Side-chain replacements in an antibody Fv against BolA

The target is the cell division protein BolA from Gammaproteobacteria. The site spans its strands, the neighbouring N-terminal helix and the C-terminal end, and mixes charged side chains with small hydrophobic patches.

Target sequence: MNLEEIRQILDTAFPDGKVELEADGDRLTLALVSDRFEGLNRVKRQQLVYSPLKDMISSGAVHAVTMSTITPQEAES

Starting Fv: VH: EVQLQQSGAELVKPGASVKLSCTASGFPLKGFHLHWVKQRPEQGLEWIGRINLVDGDIKYDPKFQGKATITADTSSNAAYLQLSSLTSEDTAVYFCARGLEYLDYWGQGTLVTVSS VL: DIVLTQSPASLAVSLGQRATISCRASESLSSNGLDTVHWYQQKPGQPPKLLIYRTSKLESGIPTRFSGSGSRTDFTLTINPVEADDVATYYCQQSYRTTMAFGGGTKLEIK

Predicted complex (target, then binder):
Amino acid sequence: MNLEEIRQILDTAFPDGKVELEADGDRLTLALVSDRFEGLNRVKRQQLVYSPLKDMISSGAVHAVTMSTITPQEAES
Amino acid sequence: EVQLQQSGAELVKPGASVKLSCTASGFPLKGFHLHWVKQRPEQGLEWIGRINLVDGDIKYDPKFQGKATITADTSSNAAYLQLSSLTSEDTAVYFCARGLEYLDYWGQGTLVTVSS
Amino acid sequence: DIVLTQSPASLAVSLGQRATISCRASESLSSNGLDTVHWYQQKPGQPPKLLIYRTSKLESGIPTRFSGSGSRTDFTLTINPVEADDVATYYCQQSYRTTMAFGGGTKLEIK
């Protein structure tokens, strides 16, 4: 798993996003804070994140993805 | 408001155990890890370990294997740190913190004093 | 495992001047991880507060006089200009796989 490549993909897809990554083997955990999630339910938010990673997941470079997808408002007090 | 609330200060004897709590409010912990960090008086920060609150996966720094036990109760949005066989080396402030790569929200810390 | 070495252990800087704090990682992670560090400020009796994440990104609510830079194993926190409110201890931190490491800390004082 190439975390730098994943970070670049997500930074491109979410230019104002706040991205955190953790890898454990071929298992990826990510947290993403972005305004792009406003008005979307959890499934639609996950689809926005999955789409740019689709090739890495289908090739087996990333086997499993666990994600947190929240807006900046949801992340703040 | 996002908050991590920690249990109160503990004064304990050598050889005893203590269980500290950290409760999150204002945000779901799902998709994040909850970390524990030790700080001895006048000293730096030491990472103890973390729990993944989605699947219960737990990781420890090797120095804390056998000393620290991390657990969680996802229904109450809380995590716990148990410290066993306490010695004077365990006197410290223990912080819980949220994050994956970096720690963006911290509890206020719990002082544990091990006194003979 | 990654060891982070901060230097200096303490420094004194005049108000209005530039403070520079160094963090060095024991090895590069670029083949299997991220060569990034995160910076925290801690004042006495308080928890650490995130200042800079992913080496150079400013956390919300943090003044722009704080900045971060670096790559591979060498990272820097810069405070310019230093203000009285900046008296604190500063820590760098790096994640690798499922673990974290902290630097030893740098105590900033006003001279």
């Amino acid at each position: 798993m190439n975390l730098e490549e994943i970070r670049q993909i997500l930074d491109t897809a979410f230019p104002d996003g706040k991205v955190e990554l953790e890898a454990d083997g071929d298992r990826l955990t990510l947290a993403l804070v972005s305004d792009r999630f406003e008005g979307l339910n959890r499934v639609k938010r996950q689809q926005l994140v999955y789409s740019p990673l689709k090739d890495m997941i289908s090739s087996g470079a990333v086997h499993a993805v666990t994600m947190s997808t929240i807006t900046p408002q949801e992340a703040e007090s | 408001e996002v908050q991590l609330q920690q249990s109160g200060a503990e004064l304990v004897k050598p050889g005893a155990s203590v269980k500290l709590s950290c409760t999150a409010s204002g945000f779901p912990l799902k998709g994040f890890h909850l970390h524990w960090v030790k700080q001895r008086p006048e000293q730096g920060l030491e990472w103890i370990g973390r729990i993944n609150l989605v699947d219960g996966d737990i990781k420890y720094d090797p120095k804390f294997q056998g000393k620290a036990t991390i657990t969680a109760d996802t229904s109450s949005n809380a995590a716990y740190l148990q410290l066993s066989s306490l010695t004077s080396e365990d006197t410290a402030v223990y912080f819980c913190a949220r994050g994956l790569e970096y720690l963006d929200y911290w509890g206020q810390g719990t002082l544990v004093t091990v006194s003979s | 495992d990654i060891v982070l070495t901060q230097s200096p252990a303490s420094l004194a800087v005049s108000l209005g001047q530039r403070a520079t704090i160094s963090c060095r990682a024991s090895e590069s992670l670029s083949s299997n991880g991220l060569d990034t560090v995160h910076w925290y400020q801690q004042k006495p009796g308080q928890p650490p507060k995130l200042l800079i994440y992913r080496t150079s990104k400013l956390e919300s609510g943090i003044p722009t006089r704080f900045s971060g830079s670096g790559s591979r194993t060498d990272f820097t926190l810069t405070i310019n200009p230093v203000e009285a409110d900046d008296v604190a201890t500063y820590y760098c931190q790096q994640s690798y796989r499922t673990t974290m490491a902290f630097g030893g800390g740098t105590k900033l004082e006003i001279k």

Binder residues carry HC (heavy chain) or LC (light chain), and residues without a prefix belong to BolA. Numbering is sequential along each chain. All structures and binding changes described here are a computational model's predictions, not experimental observations. Each variant is made from, and compared with, the current lead, initially the starting Fv.

1. What does HC G31Y + LC T36E + LC R97G do in CDR-H1, CDR-L1 and CDR-L3? Predicted affinity increases, and this becomes the current lead. Where the HC glycine only grazes S68, tyrosine makes a backbone hydrogen bond to it and also hydrogen-bonds to R42. LC E36 turns a faint contact with R7 into a salt bridge, while LC position 97 stays marginal to E22 and A23. The new polar contacts plausibly help, but no replacement can take sole credit.

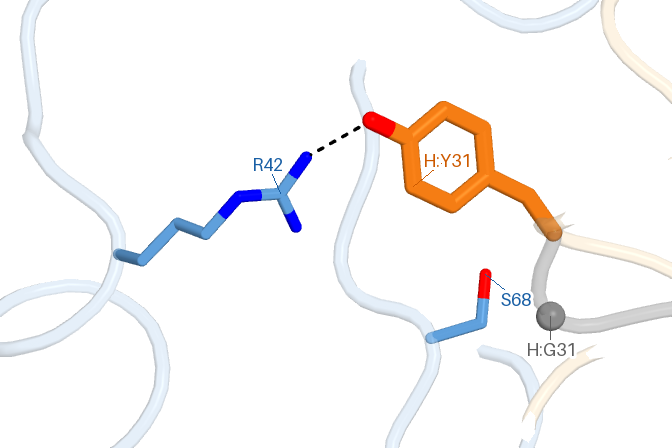
HC G31Y with target R42 and S68, the old binder laid onto the new pose; the old side chain is gray, the new one orange and target residues blue. These views use one predicted model apiece and draw its polar contacts as dashes; the description keeps to bonds found in a majority of the models.

2. How does the framework replacement LC Y53Q fare? It ranks worse. Tyrosine lies against K18, whereas glutamine hardly reaches it. A salt bridge appears between HC D104 and K18, but apparently does not make up for losing a ring along the lysine's hydrocarbon stem.

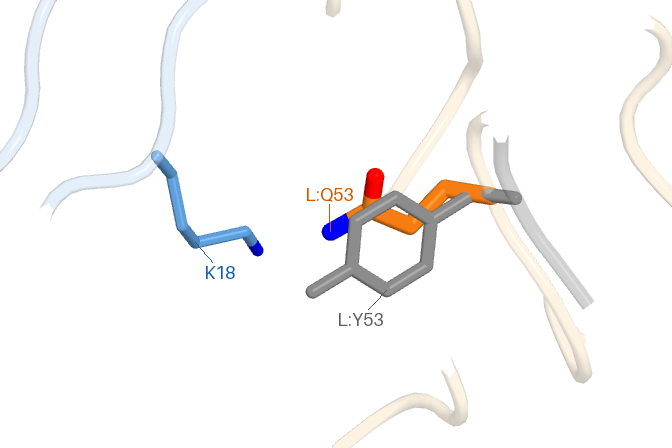
LC Y53Q with target K18.

3. What follows from HC F27Y + HC R50P + HC Y102L, one in each HC loop? Predicted affinity is lower. Proline removes the salt bridge from HC R50 to E22, and HC position 27 loses its light touch on A75 and S77. HC L102 still rests against E20. The lost charge pair is a likely contributor, though the replacements are not separated.

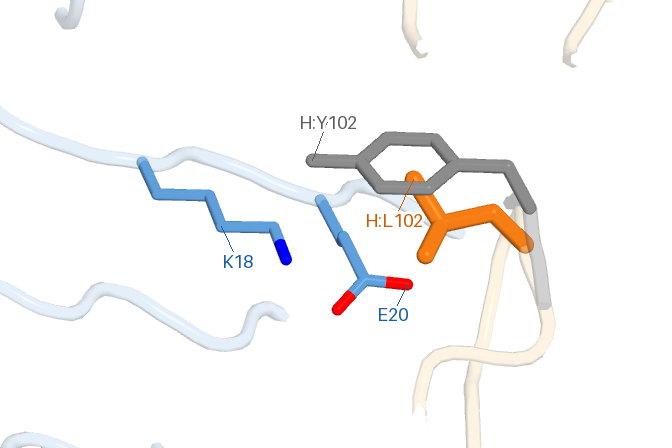
HC Y102L with target K18 and E20.

4. Does LC S31D in CDR-L1 change the ranking? It stays about the same, and the current lead is kept. Serine and aspartate both merely brush M1, so the added charge seems to have little to act on.

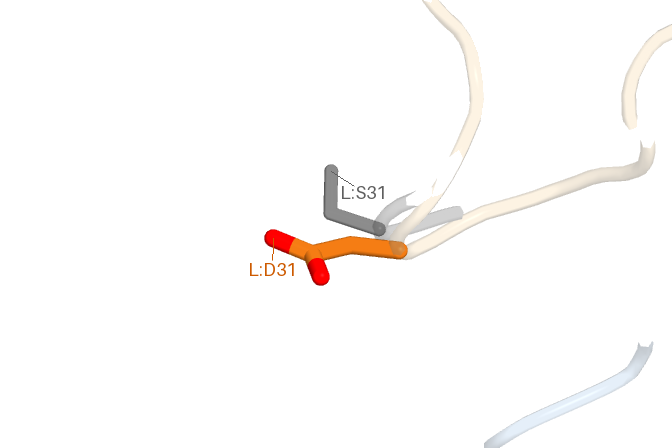
LC S31D, with no target residue close enough to be drawn.

5. What happens with LC E36S in CDR-L1? Predicted affinity decreases. The short, neutral serine gives up the salt bridge to R7, and a new backbone hydrogen bond from LC D35 to E4 does not offset this. The single replacement suggests that glutamate is useful opposite this arginine.

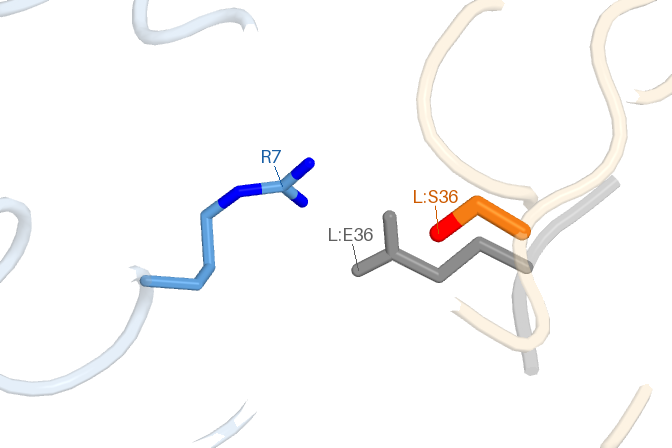
LC E36S with target R7.

6. Where does HC G31's tyrosine lead when changed again, in HC Y31F + HC F32L + LC R54N? This variant of CDR-H1 and CDR-L2 ranks worse. HC position 31 loses its hydrogen bonds to R42 and S68, and leucine does not reproduce the packing of HC F32 against I70 and A75. Asparagine also drops the salt bridge from LC R54 to D11. Any of these losses could matter.

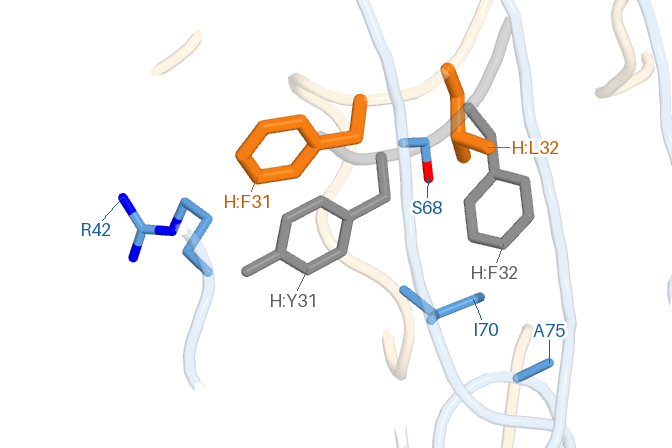
HC Y31F + HC F32L with target R42, S68, I70 and A75.

7. What is the effect of HC R50Y in CDR-H2? Predicted affinity is lower. Tyrosine hydrogen-bonds to E22 and packs against it, but the arginine's salt bridge is gone. This acidic spot appears to prefer a positive partner to a neutral one.

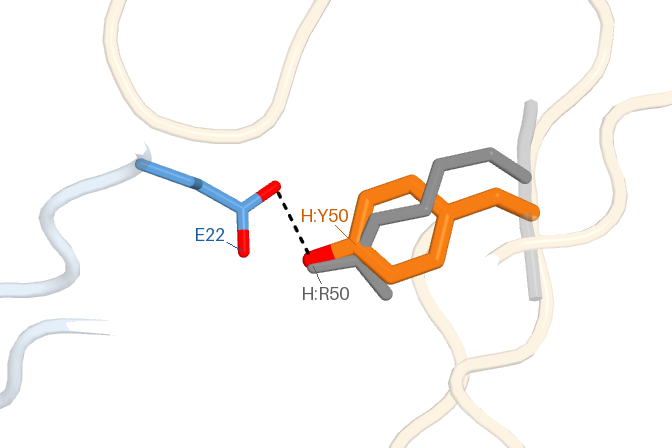
HC R50Y with target E22.

8. How does HC K59L + LC S30Y, in CDR-H2 and CDR-L1, compare? It ranks worse than the current lead. Lysine pairs with D24, while leucine finds no lasting contact. LC position 30 only skims E4 with either side chain, so the missing salt bridge is the likelier cause.

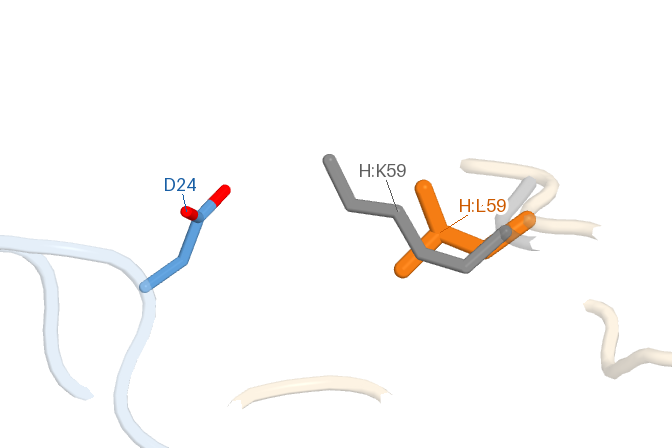
HC K59L with target D24.

9. What comes of HC F27V + LC D35N, in the first CDR of each chain? Predicted affinity is higher, and both replacements are carried forward. Asparagine removes a negative charge near E4, which may relieve repulsion. Valine gives up faint contacts with A75 and S77, and the contacts of CDR-H1 shift: HC Y31 hydrogen-bonds to E20 instead of S68, and HC F32 gains packing against T29 and T66. Either replacement could be responsible.

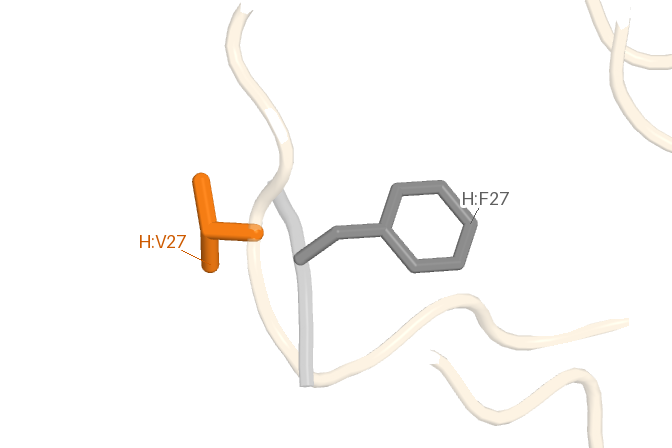
HC F27V, the old binder laid onto the new pose, with no target residue close enough to be drawn.

10. What does HC E101W + LC R54E do in CDR-H3 and CDR-L2? The variant ranks far worse. In the current lead, HC E101 pairs with R7 and makes backbone-involving hydrogen bonds with E20 and L21, while LC R54 pairs with D11. The variant cannot be placed reliably on BolA, so its contacts are unknown. A bulky ring at the strand and an acid facing D11 are both plausible problems.

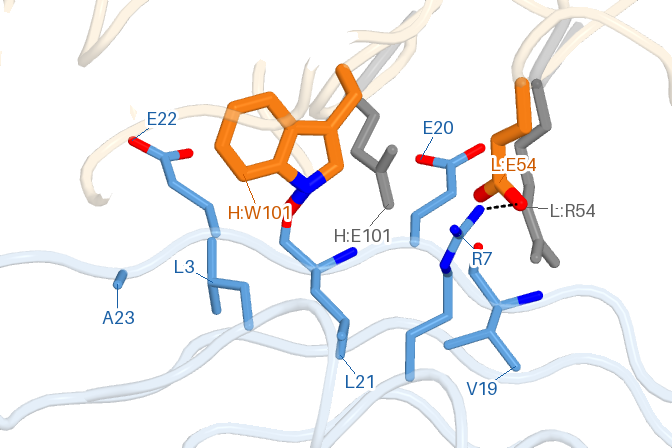
HC E101W + LC R54E with target L3, R7 and V19 through A23.

11. How does LC S30D + LC N35S + LC G97Y fare in CDR-L1 and CDR-L3? Predicted affinity decreases. Both CDR-L1 positions lose their slight contact with E4, and tyrosine engages E22 and A23 no more than glycine does. Farther away, HC Y31 lets go of E20 and HC F32 of T29 and T66, while other contacts form. These mixed changes offer no clear explanation.

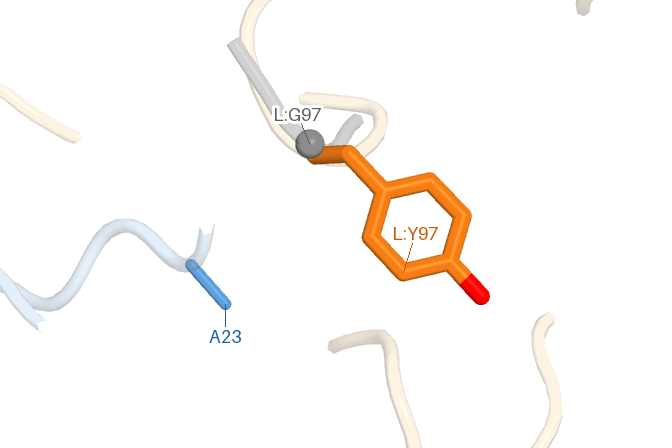
LC G97Y with target A23.

12. What about HC H33Y + LC R54Y + LC T98S, in CDR-H1, CDR-L2 and CDR-L3? Predicted affinity is far lower. Beforehand, HC H33 grazes E22, LC R54 bridges to D11, and LC T98 sits against E22 and D24. No trustworthy arrangement emerges for the new complex. Every variant replacing LC R54 has lost ground, which hints at its importance, but none replaces it alone.

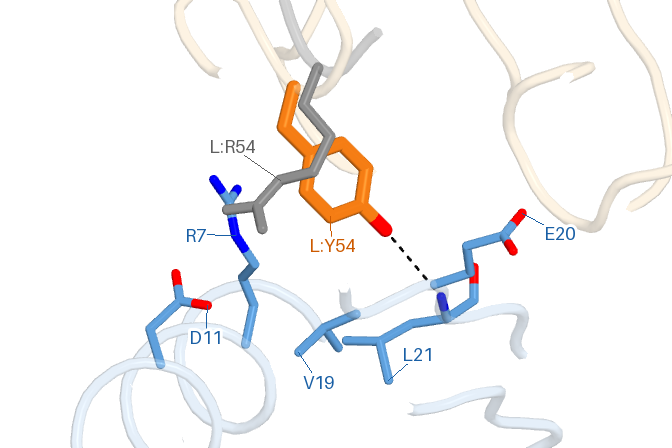
LC R54Y with target R7, D11, V19, E20 and L21.

13. Where does LC E36Q in CDR-L1 rank? It ranks worse. Glutamate contacts R7 only lightly in the current lead's model, and glutamine keeps no stable contact. The two are similar in size, so this result, together with the serine variant, points to the negative charge as the useful feature.

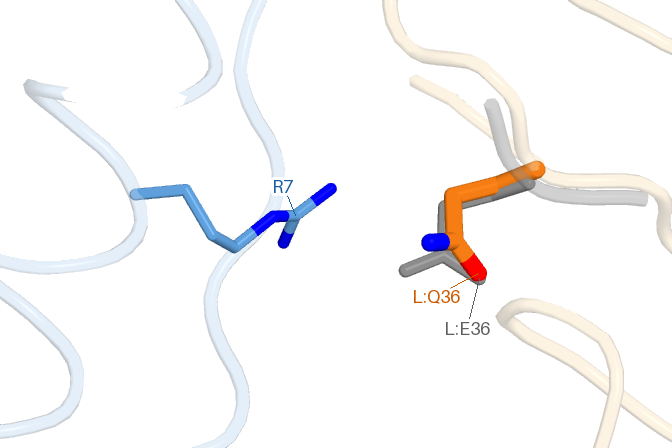
LC E36Q with target R7.

14. What results from HC L29M + HC F32W + LC T98L, in CDR-H1 and CDR-L3? Predicted affinity is lower. HC position 29 loses its backbone hydrogen bond to S68. Tryptophan rests on A31, whereas phenylalanine covers T29, T66, M67 and S68. LC L98 keeps the packing against E22 and D24, but the salt bridge from HC K59 to D24 disappears. The cost may be shared among these changes.

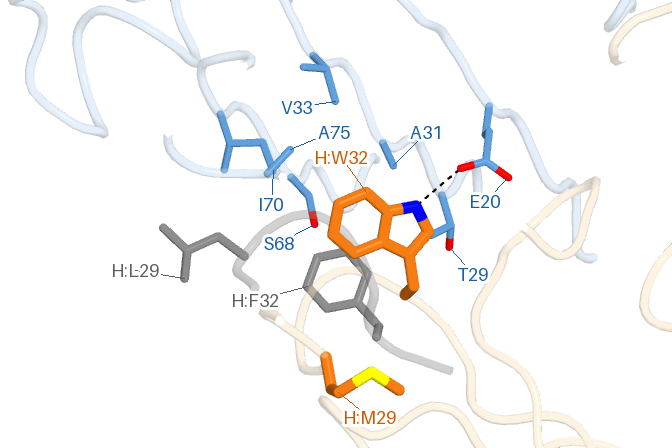
HC L29M + HC F32W with target residues including T29, A31, S68 and I70.

15. How does HC L29V + LC G33S, in CDR-H1 and CDR-L1, compare? Predicted affinity is essentially unchanged, and the current lead stays. Valine loses the backbone hydrogen bond to S68, though HC Y31 now packs there, and serine remains at the fringe near L3. That bond therefore seems dispensable in this setting.

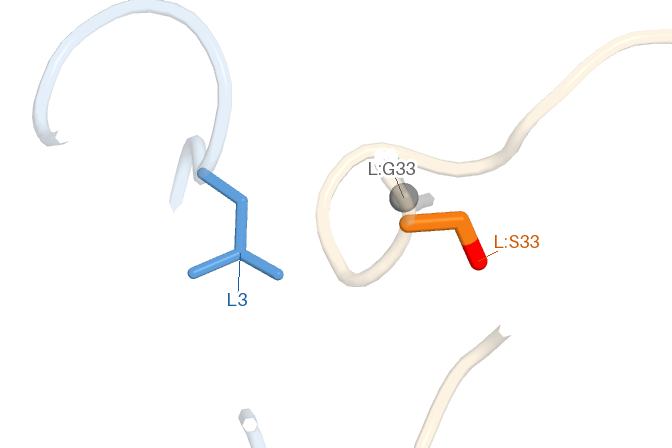
LC G33S with target L3.

16. What does HC H33S do in CDR-H1? It ranks better and becomes the current lead. Histidine only brushes E22, and serine has no steady partner, so direct contacts do not explain the gain. The smaller residue may let the loop settle differently: HC Y31 trades its bond to E20 for a backbone hydrogen bond to S68 and packing against I70, while HC F32 leaves T29 and T66.

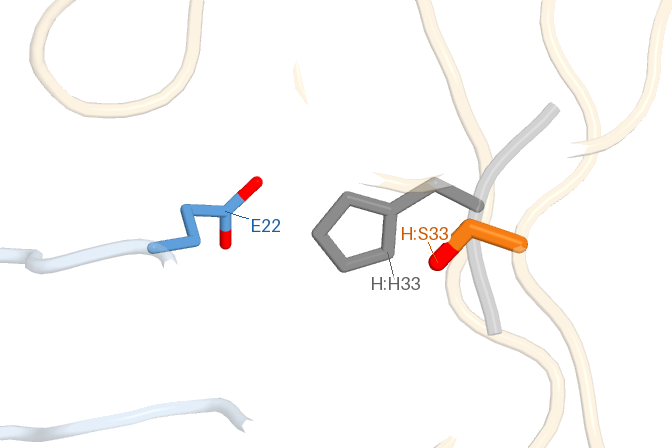
HC H33S with target E22.

17. What happens with HC R98F + LC E59Y, in CDR-H3 and CDR-L2? Predicted affinity decreases sharply. Phenylalanine loses the arginine's hydrogen bond to the backbone of A75, and tyrosine reduces the salt bridge with K18 to a glancing contact. HC D104 picks up K18 but also comes near the like-charged E20. Both lost polar contacts may contribute.

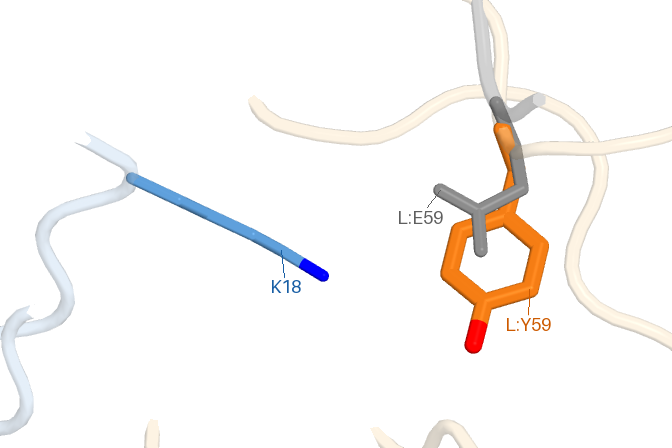
LC E59Y with target K18.

The best design overall is variant 16, which carries HC F27V + HC G31Y + HC H33S + LC D35N + LC T36E + LC R97G. It ranks far better than the starting Fv, and its interface is predicted with moderate confidence.

Final Fv: VH: EVQLQQSGAELVKPGASVKLSCTASGVPLKYFSLHWVKQRPEQGLEWIGRINLVDGDIKYDPKFQGKATITADTSSNAAYLQLSSLTSEDTAVYFCARGLEYLDYWGQGTLVTVSS VL: DIVLTQSPASLAVSLGQRATISCRASESLSSNGLNEVHWYQQKPGQPPKLLIYRTSKLESGIPTRFSGSGSRTDFTLTINPVEADDVATYYCQQSYGTTMAFGGGTKLEIK

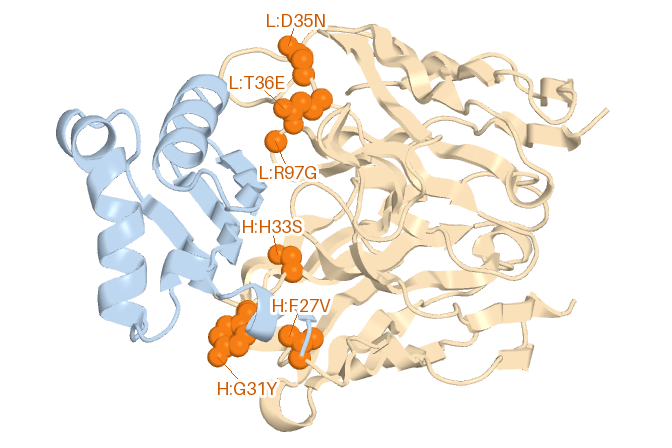
The whole final complex, with the target pale blue, the binder pale orange and side chains that differ from the start as orange spheres.

The predictions favor a binder that matches BolA's charges around a central grip on its strand. HC L100, HC E101 and HC Y102 supply that grip through packing and backbone hydrogen bonds around E20, although none is tested alone. Single replacements support arginine at HC 50 facing E22, glutamate at LC 36 facing R7, tyrosine at LC 53 against K18, and a small serine in place of histidine at HC 33.

With less certainty, because the evidence comes from combined replacements, the predictions favor positive side chains at HC 59 and LC 54 for D24 and D11, and acids at HC 101 and LC 59 for R7 and K18. The same holds for arginine at HC 98, the aromatic pair HC Y31 and HC F32 near S68 and I70, and a neutral asparagine at LC 35 beside E4. The main thing to avoid is trading a matched charge for a neutral or bulky side chain, even one that still reaches the target.